The target was serine/threonine-protein phosphatase 6 regulatory ankyrin repeat subunit A, from Geodia barretti.

Target sequence: MQLLVSRGGATNLADNMGRTPLMMAAYFGHTNVIDLLMSRLSLPVEKLDLCHVDQQDNTALHLACLQSHEDCAMAILEKCSDEVIQMANSDQKTPLHISSKTGLVRVVQELVQRGADLNARDCDDNYPALCCAPNLHVAECLDSILQAMLGQKGIAL

Starting minibinder: MEPEYMTDEDKERIKNSPDRIAEVGKVFLRFSRETKGIYGTRRYNRAKRRVIRRIAEAYEEAAA

The two are predicted to dock like this:
């Protein structure tokens, strides 16, 4: 599907499905397109492009994590604000919930380092650690989250 | 009564192991095999949350 650009603001305009060009690049894993679009944030363009959401309230970061495009997610994290890191989609899932489930170890570790909310609850009342899929590949994700939770103000798990 | 997917022995191994990630991985692998027939159900999700909470208890006890 070709994007139809509305005539209100070129680089932050969403298509009829609520997805900006940056979101489409994240969904499809085009990391070099992500890098190009992100470099334009220093031009007179909308600085809140990373906060735009689609019809399911997913940001570009959510989409990269959902589609397991780890390099795209890391590229977005390099430039995004802490607000984007904490944003929840329509299922109330933050990027940490999603990356924990899919086992994106580098993304999980970066989100934890950046102070992602370890106690955010999704629609199923799960905090991010509870979203880990029980398989060998996500044990490192769970370890990173649990170590971080233990370091916070004596919070018992 | 629901099956116990993580034993007290599993918990002790996680607490005392120099490679805690490996021991967690072993528990996850067994859980996945034993719950294959109930994947996606409320029973599966309750059992998963229980196992993760017991792993968290092992981490908390090891830090004490």
């Amino acid at each position: 599907m070709q994007l139809l650009v509305s005539r209100g603001g070129a680089t932050n305009l969403a298509d009829n499905m609520g997805r900006t060009p940056l979101m489409m690049a994240a969904y499809f894993g085009h990391t070099n397109v992500i890098d190009l679009l992100m470099s334009r944030l220093s031009l007179p363009v909308e600085k809140l492009d990373l906060c735009h959401v689609d019809q399911q309230d997913n940001t570009a970061l959510h989409l990269a994590c959902l589609q397991s495009h780890e390099d795209c997610a890391m590229a977005i994290l390099e430039k995004c604000s802490d607000e984007v890191i904490q944003m929840a989609n329509s299922d109330q899932k933050t990027p940490l919930h999603i990356s924990s489930k899919t086992g994106l170890v580098r993304v999980v570790q970066e989100l934890v380092q950046r102070g992602a909310d370890l106690n955010a609850r999704d629609c199923d009342d799960n905090y991010p650690a509870l979203c880990c899929a029980p398989n060998l590949h996500v044990a490192e994700c769970l370890d990173s989250i649990l170590q971080a939770m233990l370091g916070q103000k004596g919070i018992a798990l | 009564m629901e099956p116990e997917y993580m034993t007290d022995e599993d918990k002790e191994r996680i607490k005392n192991s120099p490679d805690r990630i490996a021991e967690v991985g072993k528990v996850f692998l067994r859980f996945s095999r034993e719950t294959k027939g109930i994947y996606g159900t409320r029973r599966y999700n309750r059992a998963k949350r229980r196992v993760i909470r017991r792993i968290a208890e092992a981490y908390e006890e090891a830090a004490a």

All structures and outcomes described here were computed, with each predicted complex judged at its interface, and none was measured.

## Design 1: Arginine at position 48

Changing lysine 48 to arginine, in the binder's third helix, left computed binding about the same. The lysine had hydrogen-bonded to the backbone of the target's Leu130 and rested against its Pro134, and arginine did likewise. Both side chains are long and end in positively charged hydrogen-bond donors, which probably made them interchangeable here. The starting sequence remained the best design so far.

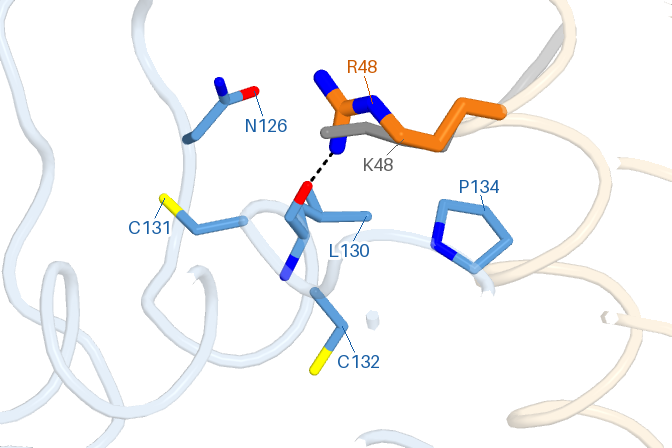
Lysine 48 to arginine, with the old side chain in gray, the new one in orange, and target residues including Leu130, Cys132 and Pro134 in blue. The close-ups each come from a single predicted structure, whose polar contacts are dashed; the text counts only contacts that most of the models share.

## Design 2: Tyrosine at position 55

The mutation of isoleucine 55 to tyrosine, further along the third helix, was predicted to destabilize the complex greatly. Isoleucine had made a hydrophobic contact with the target's Leu142, whereas the tyrosine variant could not be placed reliably. The larger ring may not have fitted between the two helices, and isoleucine was kept.

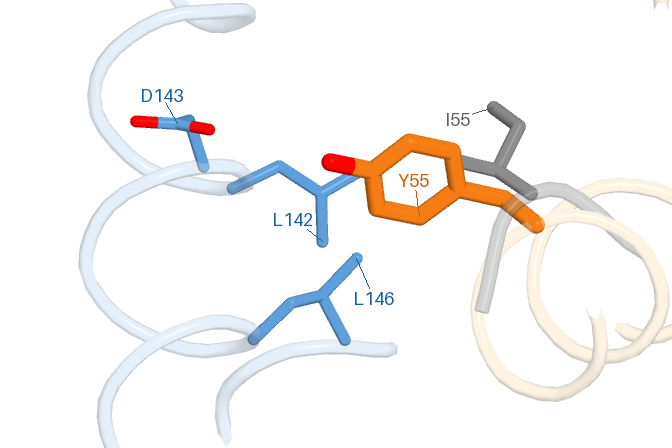
Isoleucine 55 to tyrosine, overlaid on the earlier pose beside the target's Leu142, Asp143 and Leu146.

## Design 3: Lysine at position 49

With the mutation of arginine 49 to lysine, also in the third helix, the design ranked higher. Arginine had lain against the target's Leu130. Lysine kept that contact and added a hydrogen bond to Asn126, in a target loop. This suggests a use for both parts of a lysine: the hydrocarbon stem covers a nonpolar neighbor while the amino tip reaches a polar one.

Contacts shifted further along the helix too. The binder's Arg53 and Glu60 gained hydrogen bonds to the target backbone at Leu157 and Ile155, respectively. Its Ala56 moved from the target's Leu157 to Ile155, and Glu60 left the target's Leu150. The gain may therefore have had several sources. This became the best design so far.

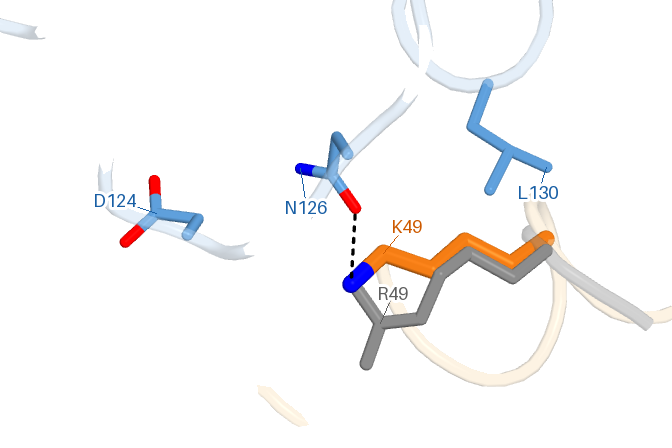
Arginine 49 to lysine, with the target's Asp124, Asn126 and Leu130.

## Design 4: Arginine at position 48, alongside Lys49

Lysine 48 to arginine, now made in the binder carrying Lys49, brought computed binding down. In this background either residue hydrogen-bonded to the target backbone at Leu130 and Cys132 and touched Pro134, so the local contacts did not explain the drop. Further away, the binder's Arg53 and Glu60 lost their bonds to the target backbone, and its Ala56 slipped from the target's Ile155 back to Leu157. Those losses may have been the cost, and Lys48 stayed.

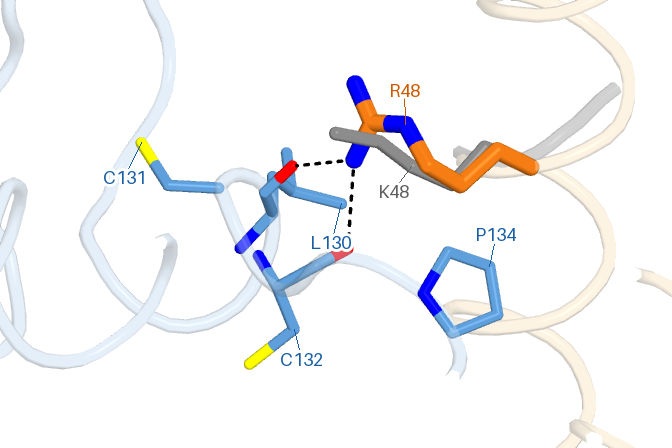
Lysine 48 to arginine, near the target's Leu130, Cys131, Cys132 and Pro134.

## Design 5: Leucine at position 52

Mutating isoleucine 52 to leucine, in the third helix, made the design much less likely to bind, by the model. Isoleucine had bridged the target's Leu130 and Leu142. Leucine held on to Leu130 and picked up the target's Cys132, but no longer reached Leu142. The binder's Lys48 and Arg53 also lost their bonds to the target backbone at Leu130 and Leu157, and its Ala56 parted from the target's Ile155.

The two isomers are similar in size and hydrophobicity but branch at different carbons, so shape was the likely issue. The mutation was dropped.

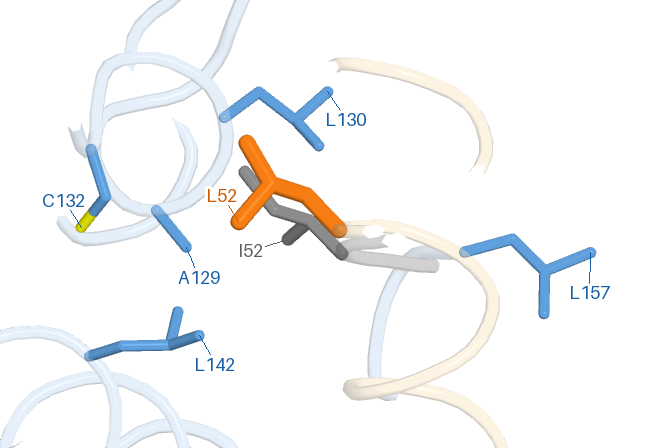
Isoleucine 52 to leucine, among the target's Ala129, Leu130, Cys132, Leu142 and Leu157.

## Design 6: Tyrosine at position 60

The design that changed glutamate 60 to tyrosine, late in the third helix, ranked far lower. Glutamate had sat against the target's Ile155 and hydrogen-bonded to its backbone. With tyrosine, the prediction settled on no dependable arrangement. A bulky ring may have been unable to reproduce that close polar contact, and glutamate was retained.

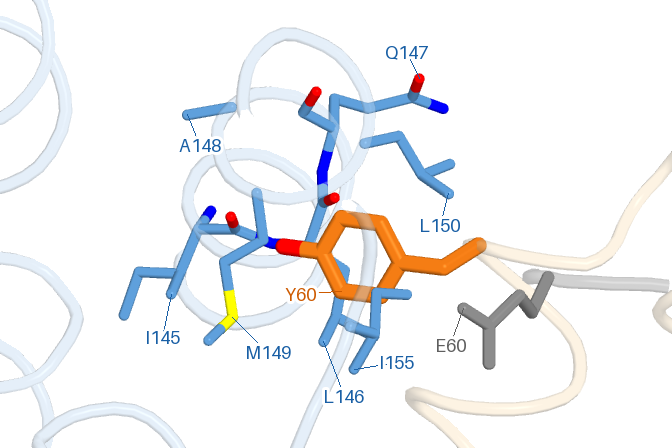
Glutamate 60 to tyrosine, superimposed on the earlier pose near target residues including Leu146, Leu150 and Ile155.

## Design 7: Histidine at position 59

Computed binding fell steeply on changing tyrosine 59 to histidine. This third-helix tyrosine had done two jobs, hydrogen-bonding to the target's Asp143 while lying across Asp143, Leu146 and Gln147. The histidine variant's position on the target was uncertain. Histidine is shorter and more polar, so it plausibly could not both cover that surface and reach the aspartate. Tyr59 stayed.

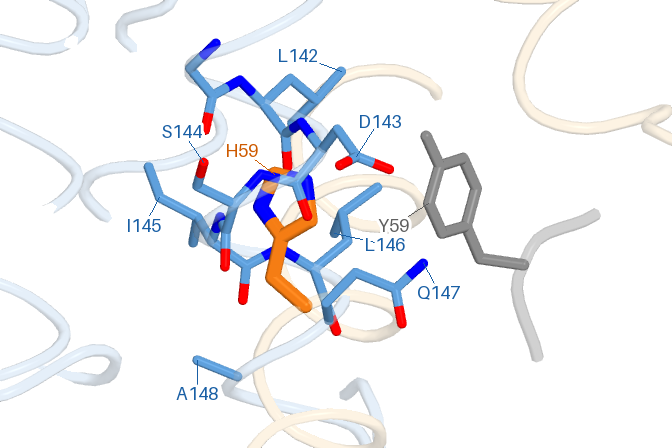
Tyrosine 59 to histidine, laid over the earlier pose with target residues including Asp143, Leu146 and Gln147.

## Design 8: Serine at position 48

Lysine 48 to serine was predicted to destabilize the complex severely. Lysine had reached the backbone of the target's Leu130 and Cys132 and leaned on Pro134, but the serine variant gave no trustworthy bound structure. Serine can donate a hydrogen bond, yet it was probably too short to span the gap. It was not carried forward.

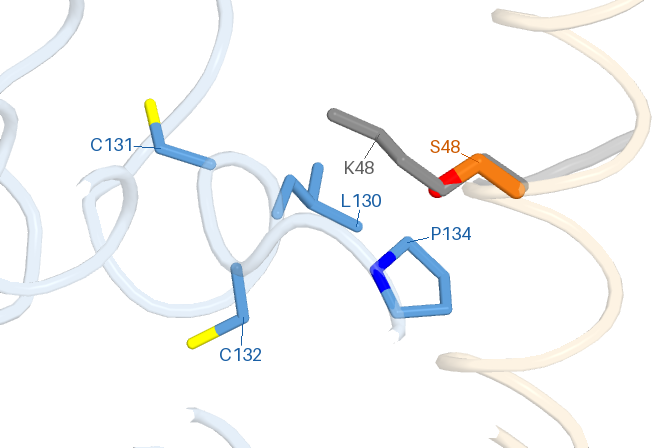
Lysine 48 to serine, with the target's Leu130, Cys131, Cys132 and Pro134.

## Design 9: Isoleucine at position 48

Changing lysine 48 to isoleucine gave a design that ranked far below the best design so far. The model could not dock it with confidence. Backbone carbonyl oxygens favor a hydrogen-bond donor, and an isoleucine side chain has none, so it presumably could not replace lysine's bonds to the target's Leu130 and Cys132. Lysine was again kept.

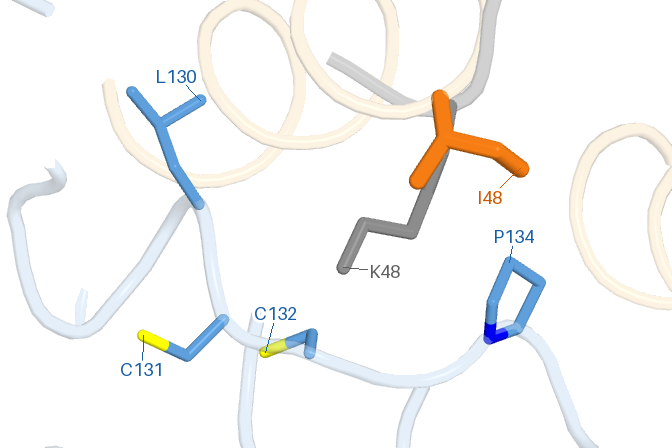
Lysine 48 to isoleucine, overlaid on the earlier pose by the target's Leu130, Cys131, Cys132 and Pro134.

## Design 10: Leucine at position 21

In the binder's second helix, isoleucine 21 to leucine sent computed binding sharply down. Isoleucine had nestled against the target's Ala139, Glu140 and Asp143, and the leucine variant had no well-defined placement. Even acidic residues offer carbon atoms to pack against, and isoleucine's branching may have matched them better, though the contacts could not confirm this. Ile21 remained.

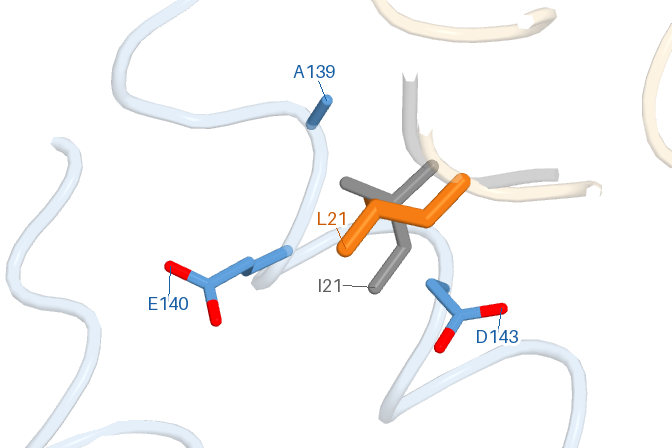
Isoleucine 21 to leucine, beside the target's Ala139, Glu140 and Asp143.

## Design 11: Leucine at position 49

By the model, the mutation of lysine 49 to leucine made binding far less likely. Leucine preserved the contact with the target's Leu130 but could not hydrogen-bond to Asn126. Elsewhere, the target's Ile155 lost its contact with the binder's Ala56 and its bond to Glu60, and the binder's Ala63 came away from the target's Leu150. Covering Leu130 was apparently only part of this position's job, and Lys49 was retained.

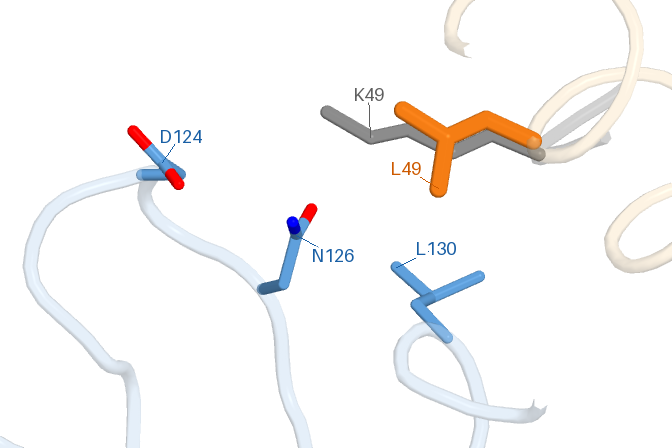
Lysine 49 to leucine, near the target's Asp124, Asn126 and Leu130.

## Design 12: Aspartate at position 32

Serine 32 to aspartate, in the second helix, was predicted to stabilize the complex. Serine had hydrogen-bonded to the backbone of the target's Pro134, whereas aspartate simply rested against that proline. The binder's Ile52 gained a contact with the target's Ala129, as did its Ala56 with the target's Leu157. Meanwhile, the binder's Phe28 lost touch with the target's Asn135 and Ala139, and its Lys48 with Pro134.

Giving up a hydrogen bond does not in itself explain an improvement. The binder may have settled slightly differently, to the benefit of its third helix. This design, carrying Asp32 and Lys49, became the best design so far.

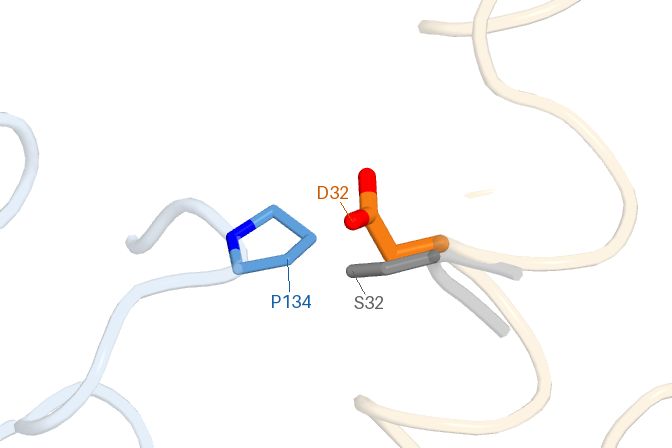
Serine 32 to aspartate, next to the target's Pro134.

## Design 13: Serine at position 41

After the mutation of threonine 41 to serine, in a binder loop, the design ranked much lower. Neither residue made a lasting contact with the target. However, the binder's Asp32 left the target's Pro134, and its Phe28 returned to the target's Asn135 and Ala139. The effect was presumably indirect, perhaps because threonine's extra methyl group helped the loop position the helices. Thr41 stayed.

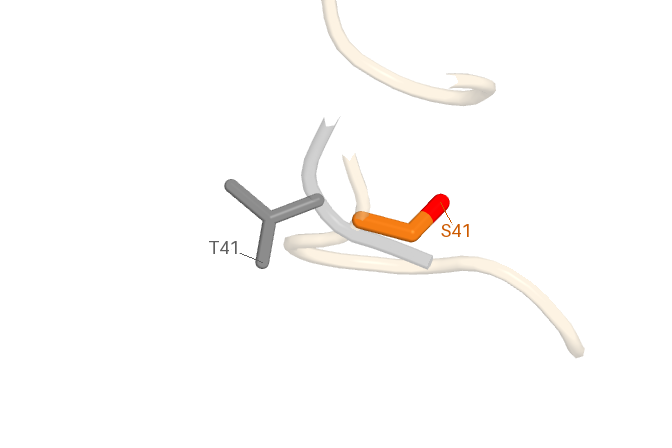
Threonine 41 to serine, with no target residue near enough to be drawn.

## Design 14: Arginine at position 48, alongside Asp32 and Lys49

When lysine 48 to arginine was made in the binder carrying Asp32 and Lys49, computed binding went up. Here lysine had engaged only the target's Cys132, touching it and bonding to its backbone. Arginine bonded to the target backbone at both Leu130 and Cys132 and lay against Ala133.

Its broad guanidinium group can donate hydrogen bonds in several directions, which probably let it recover a partner that lysine had lost. The same mutation had thus been neutral, unfavorable and favorable in different backgrounds. Arg48 joined Asp32 and Lys49 in the best design so far.

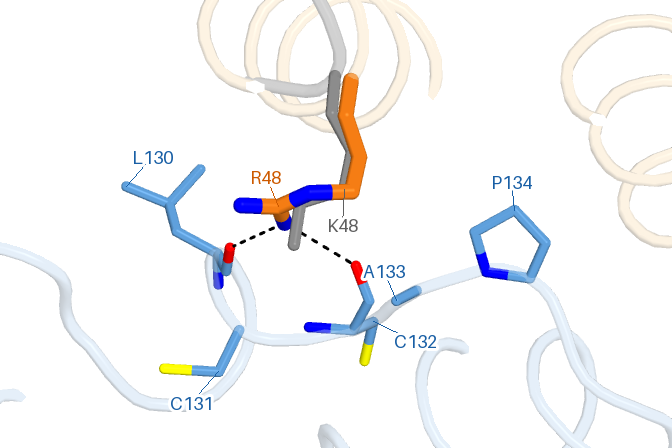
Lysine 48 to arginine, along the target stretch from Leu130 to Pro134.

## Design 15: Arginine at position 49

Reverting lysine 49 to arginine was predicted to destabilize the complex substantially. The contact with the target's Leu130 survived, but the hydrogen bond to Asn126 disappeared. Among other shifts, the binder's Asp32 lost the target's Pro134, and its Arg48 moved from the target's Ala133 to that proline. Positive charge alone evidently did not suffice, and lysine's length and compact tip seemed better matched to Asn126. Lys49 was kept.

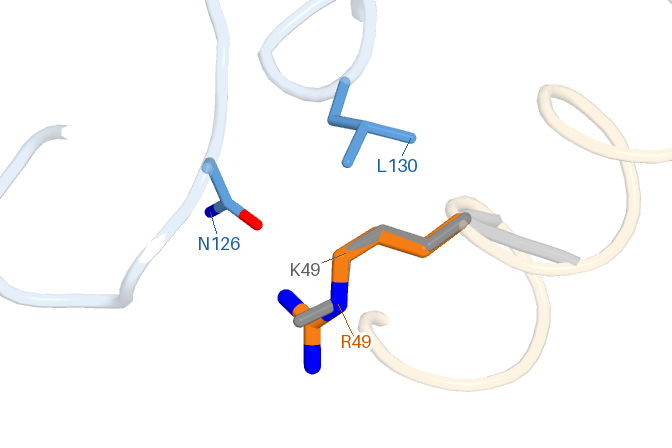
Lysine 49 to arginine, with the target's Asn126 and Leu130.

## Design 16: Tryptophan at position 59

Changing tyrosine 59 to tryptophan left the design far less likely to bind, by the model. Tyrosine had bonded to the target's Asp143 and also covered Leu146, Gln147 and Leu150, while no reliable complex emerged for tryptophan. Since both a smaller and a larger ring fared poorly, the site probably depended on tyrosine's particular shape and hydroxyl position. The mutation was set aside.

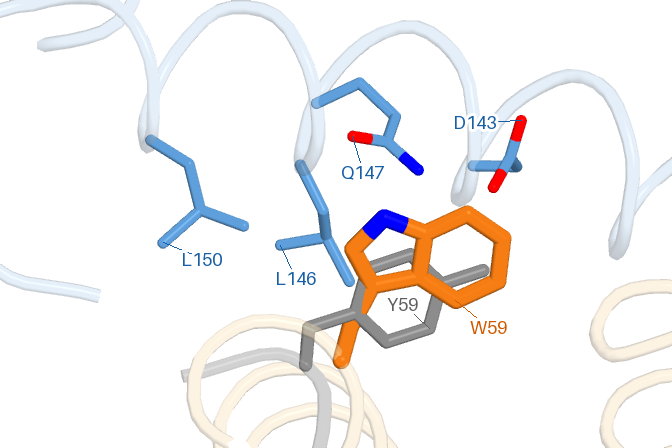
Tyrosine 59 to tryptophan, superimposed on the earlier pose beside the target's Asp143, Leu146, Gln147 and Leu150.

## Design 17: Lysine at position 20

The design with arginine 20 changed to lysine, in the second helix, ranked far lower. Arginine had only grazed the target's Gln147, and lysine only brushed its Asp143, so these contacts did little to explain so large a drop. The binder's Asp32 and Arg48 lost their contacts with the target's Pro134 and Ala133, respectively, while other contacts appeared, hinting at a shift in how the binder sat. Arg20 remained.

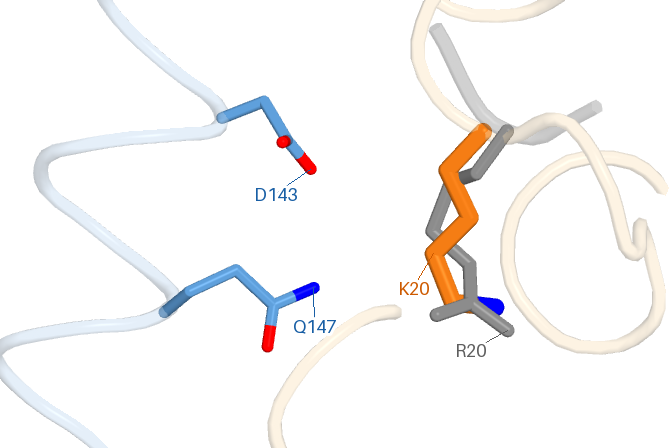
Arginine 20 to lysine, near the target's Asp143 and Gln147.

## Design 18: Isoleucine at position 48, alongside Asp32 and Lys49

Computed binding dropped heavily with arginine 48 to isoleucine. Arginine had tied the binder to the target backbone at Leu130 and Cys132, and without it the bound arrangement was uncertain. Together with the earlier serine and isoleucine designs, this pointed to a need for a long hydrogen-bond donor. Arg48 was retained.

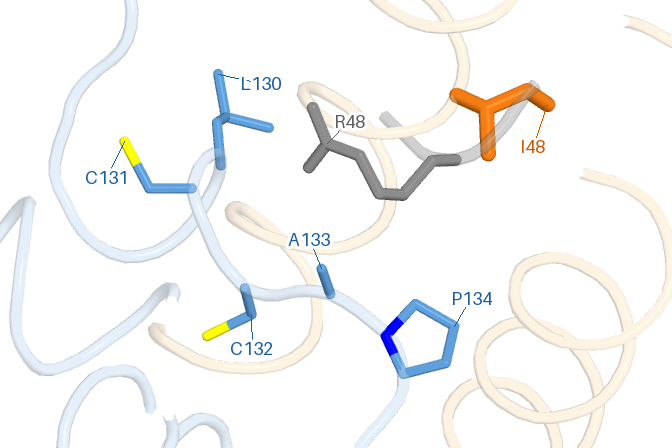
Arginine 48 to isoleucine, laid over the earlier pose along the target's Leu130 to Pro134.

## Design 19: Glycine at position 56

Alanine 56 to glycine, in the third helix, was predicted to destabilize the complex strongly. Alanine had fitted against the target's Leu146 and Leu157, which glycine scarcely reached. The binder's Arg48 and Ile52 also lost contact with the target's Ala133 and Cys132, respectively. Removing the methyl group probably left a gap, and glycine's flexibility may have loosened the helix. Alanine stayed.

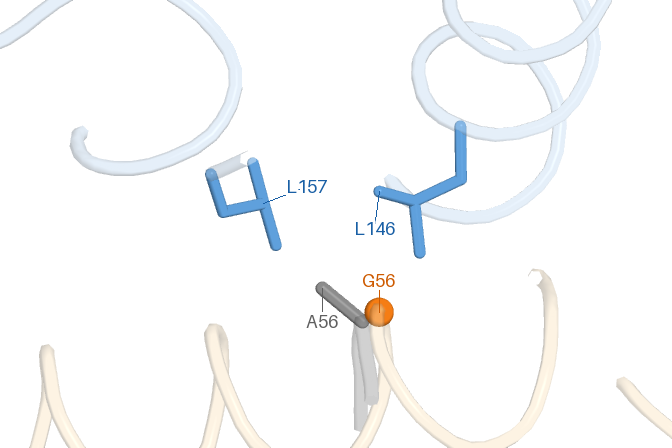
Alanine 56 to glycine, with the target's Leu146 and Leu157.

## The final design

Design 14 was the best overall. It combined serine 32 to aspartate, lysine 48 to arginine and arginine 49 to lysine, ranked far higher than the starting binder, and had a confidently predicted interface.

Final sequence: MEPEYMTDEDKERIKNSPDRIAEVGKVFLRFDRETKGIYGTRRYNRARKRVIRRIAEAYEEAAA

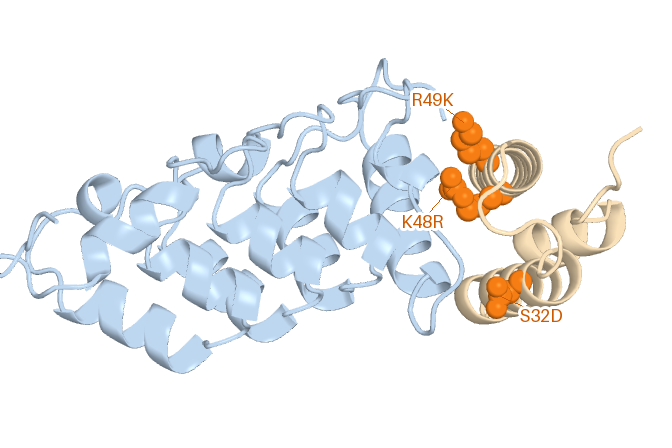
The whole final complex, with the target in pale blue, the binder in pale orange, and the side chains that differ from the start as orange spheres.

## What the target wants from a binder

The predictions favored a closely fitted nonpolar face built from two binder helices. On the second helix, Ile21, Val24, Phe28 and Phe31 covered the target surface around Pro134, Val138, Ala139 and Leu142, although only Ile21 of these was varied. On the third, Ile52, Ile55 and Ala56 met the target's Leu130, Leu142, Leu146 and Leu157. Isoleucine was preferred to leucine at binder positions 21 and 52 and to tyrosine at 55, and alanine to glycine at 56.

Around that face, the model favored polar side chains with the proper reach: arginine at 48 for the target backbone at Leu130 and Cys132, lysine at 49 for the target's Asn126, and tyrosine at 59 for its Asp143. It also preferred aspartate to serine at 32 and glutamate to tyrosine at 60. Arginine's advantage at 48 appeared only once Asp32 was present.

The changes to avoid, by these predictions, were short or nonpolar residues at binder position 48, loss of the hydrogen bond at 49, and histidine or tryptophan at 59. Even conservative mutations of the binder's Arg20 and Thr41, which had little or no contact with the target, carried a large computed cost.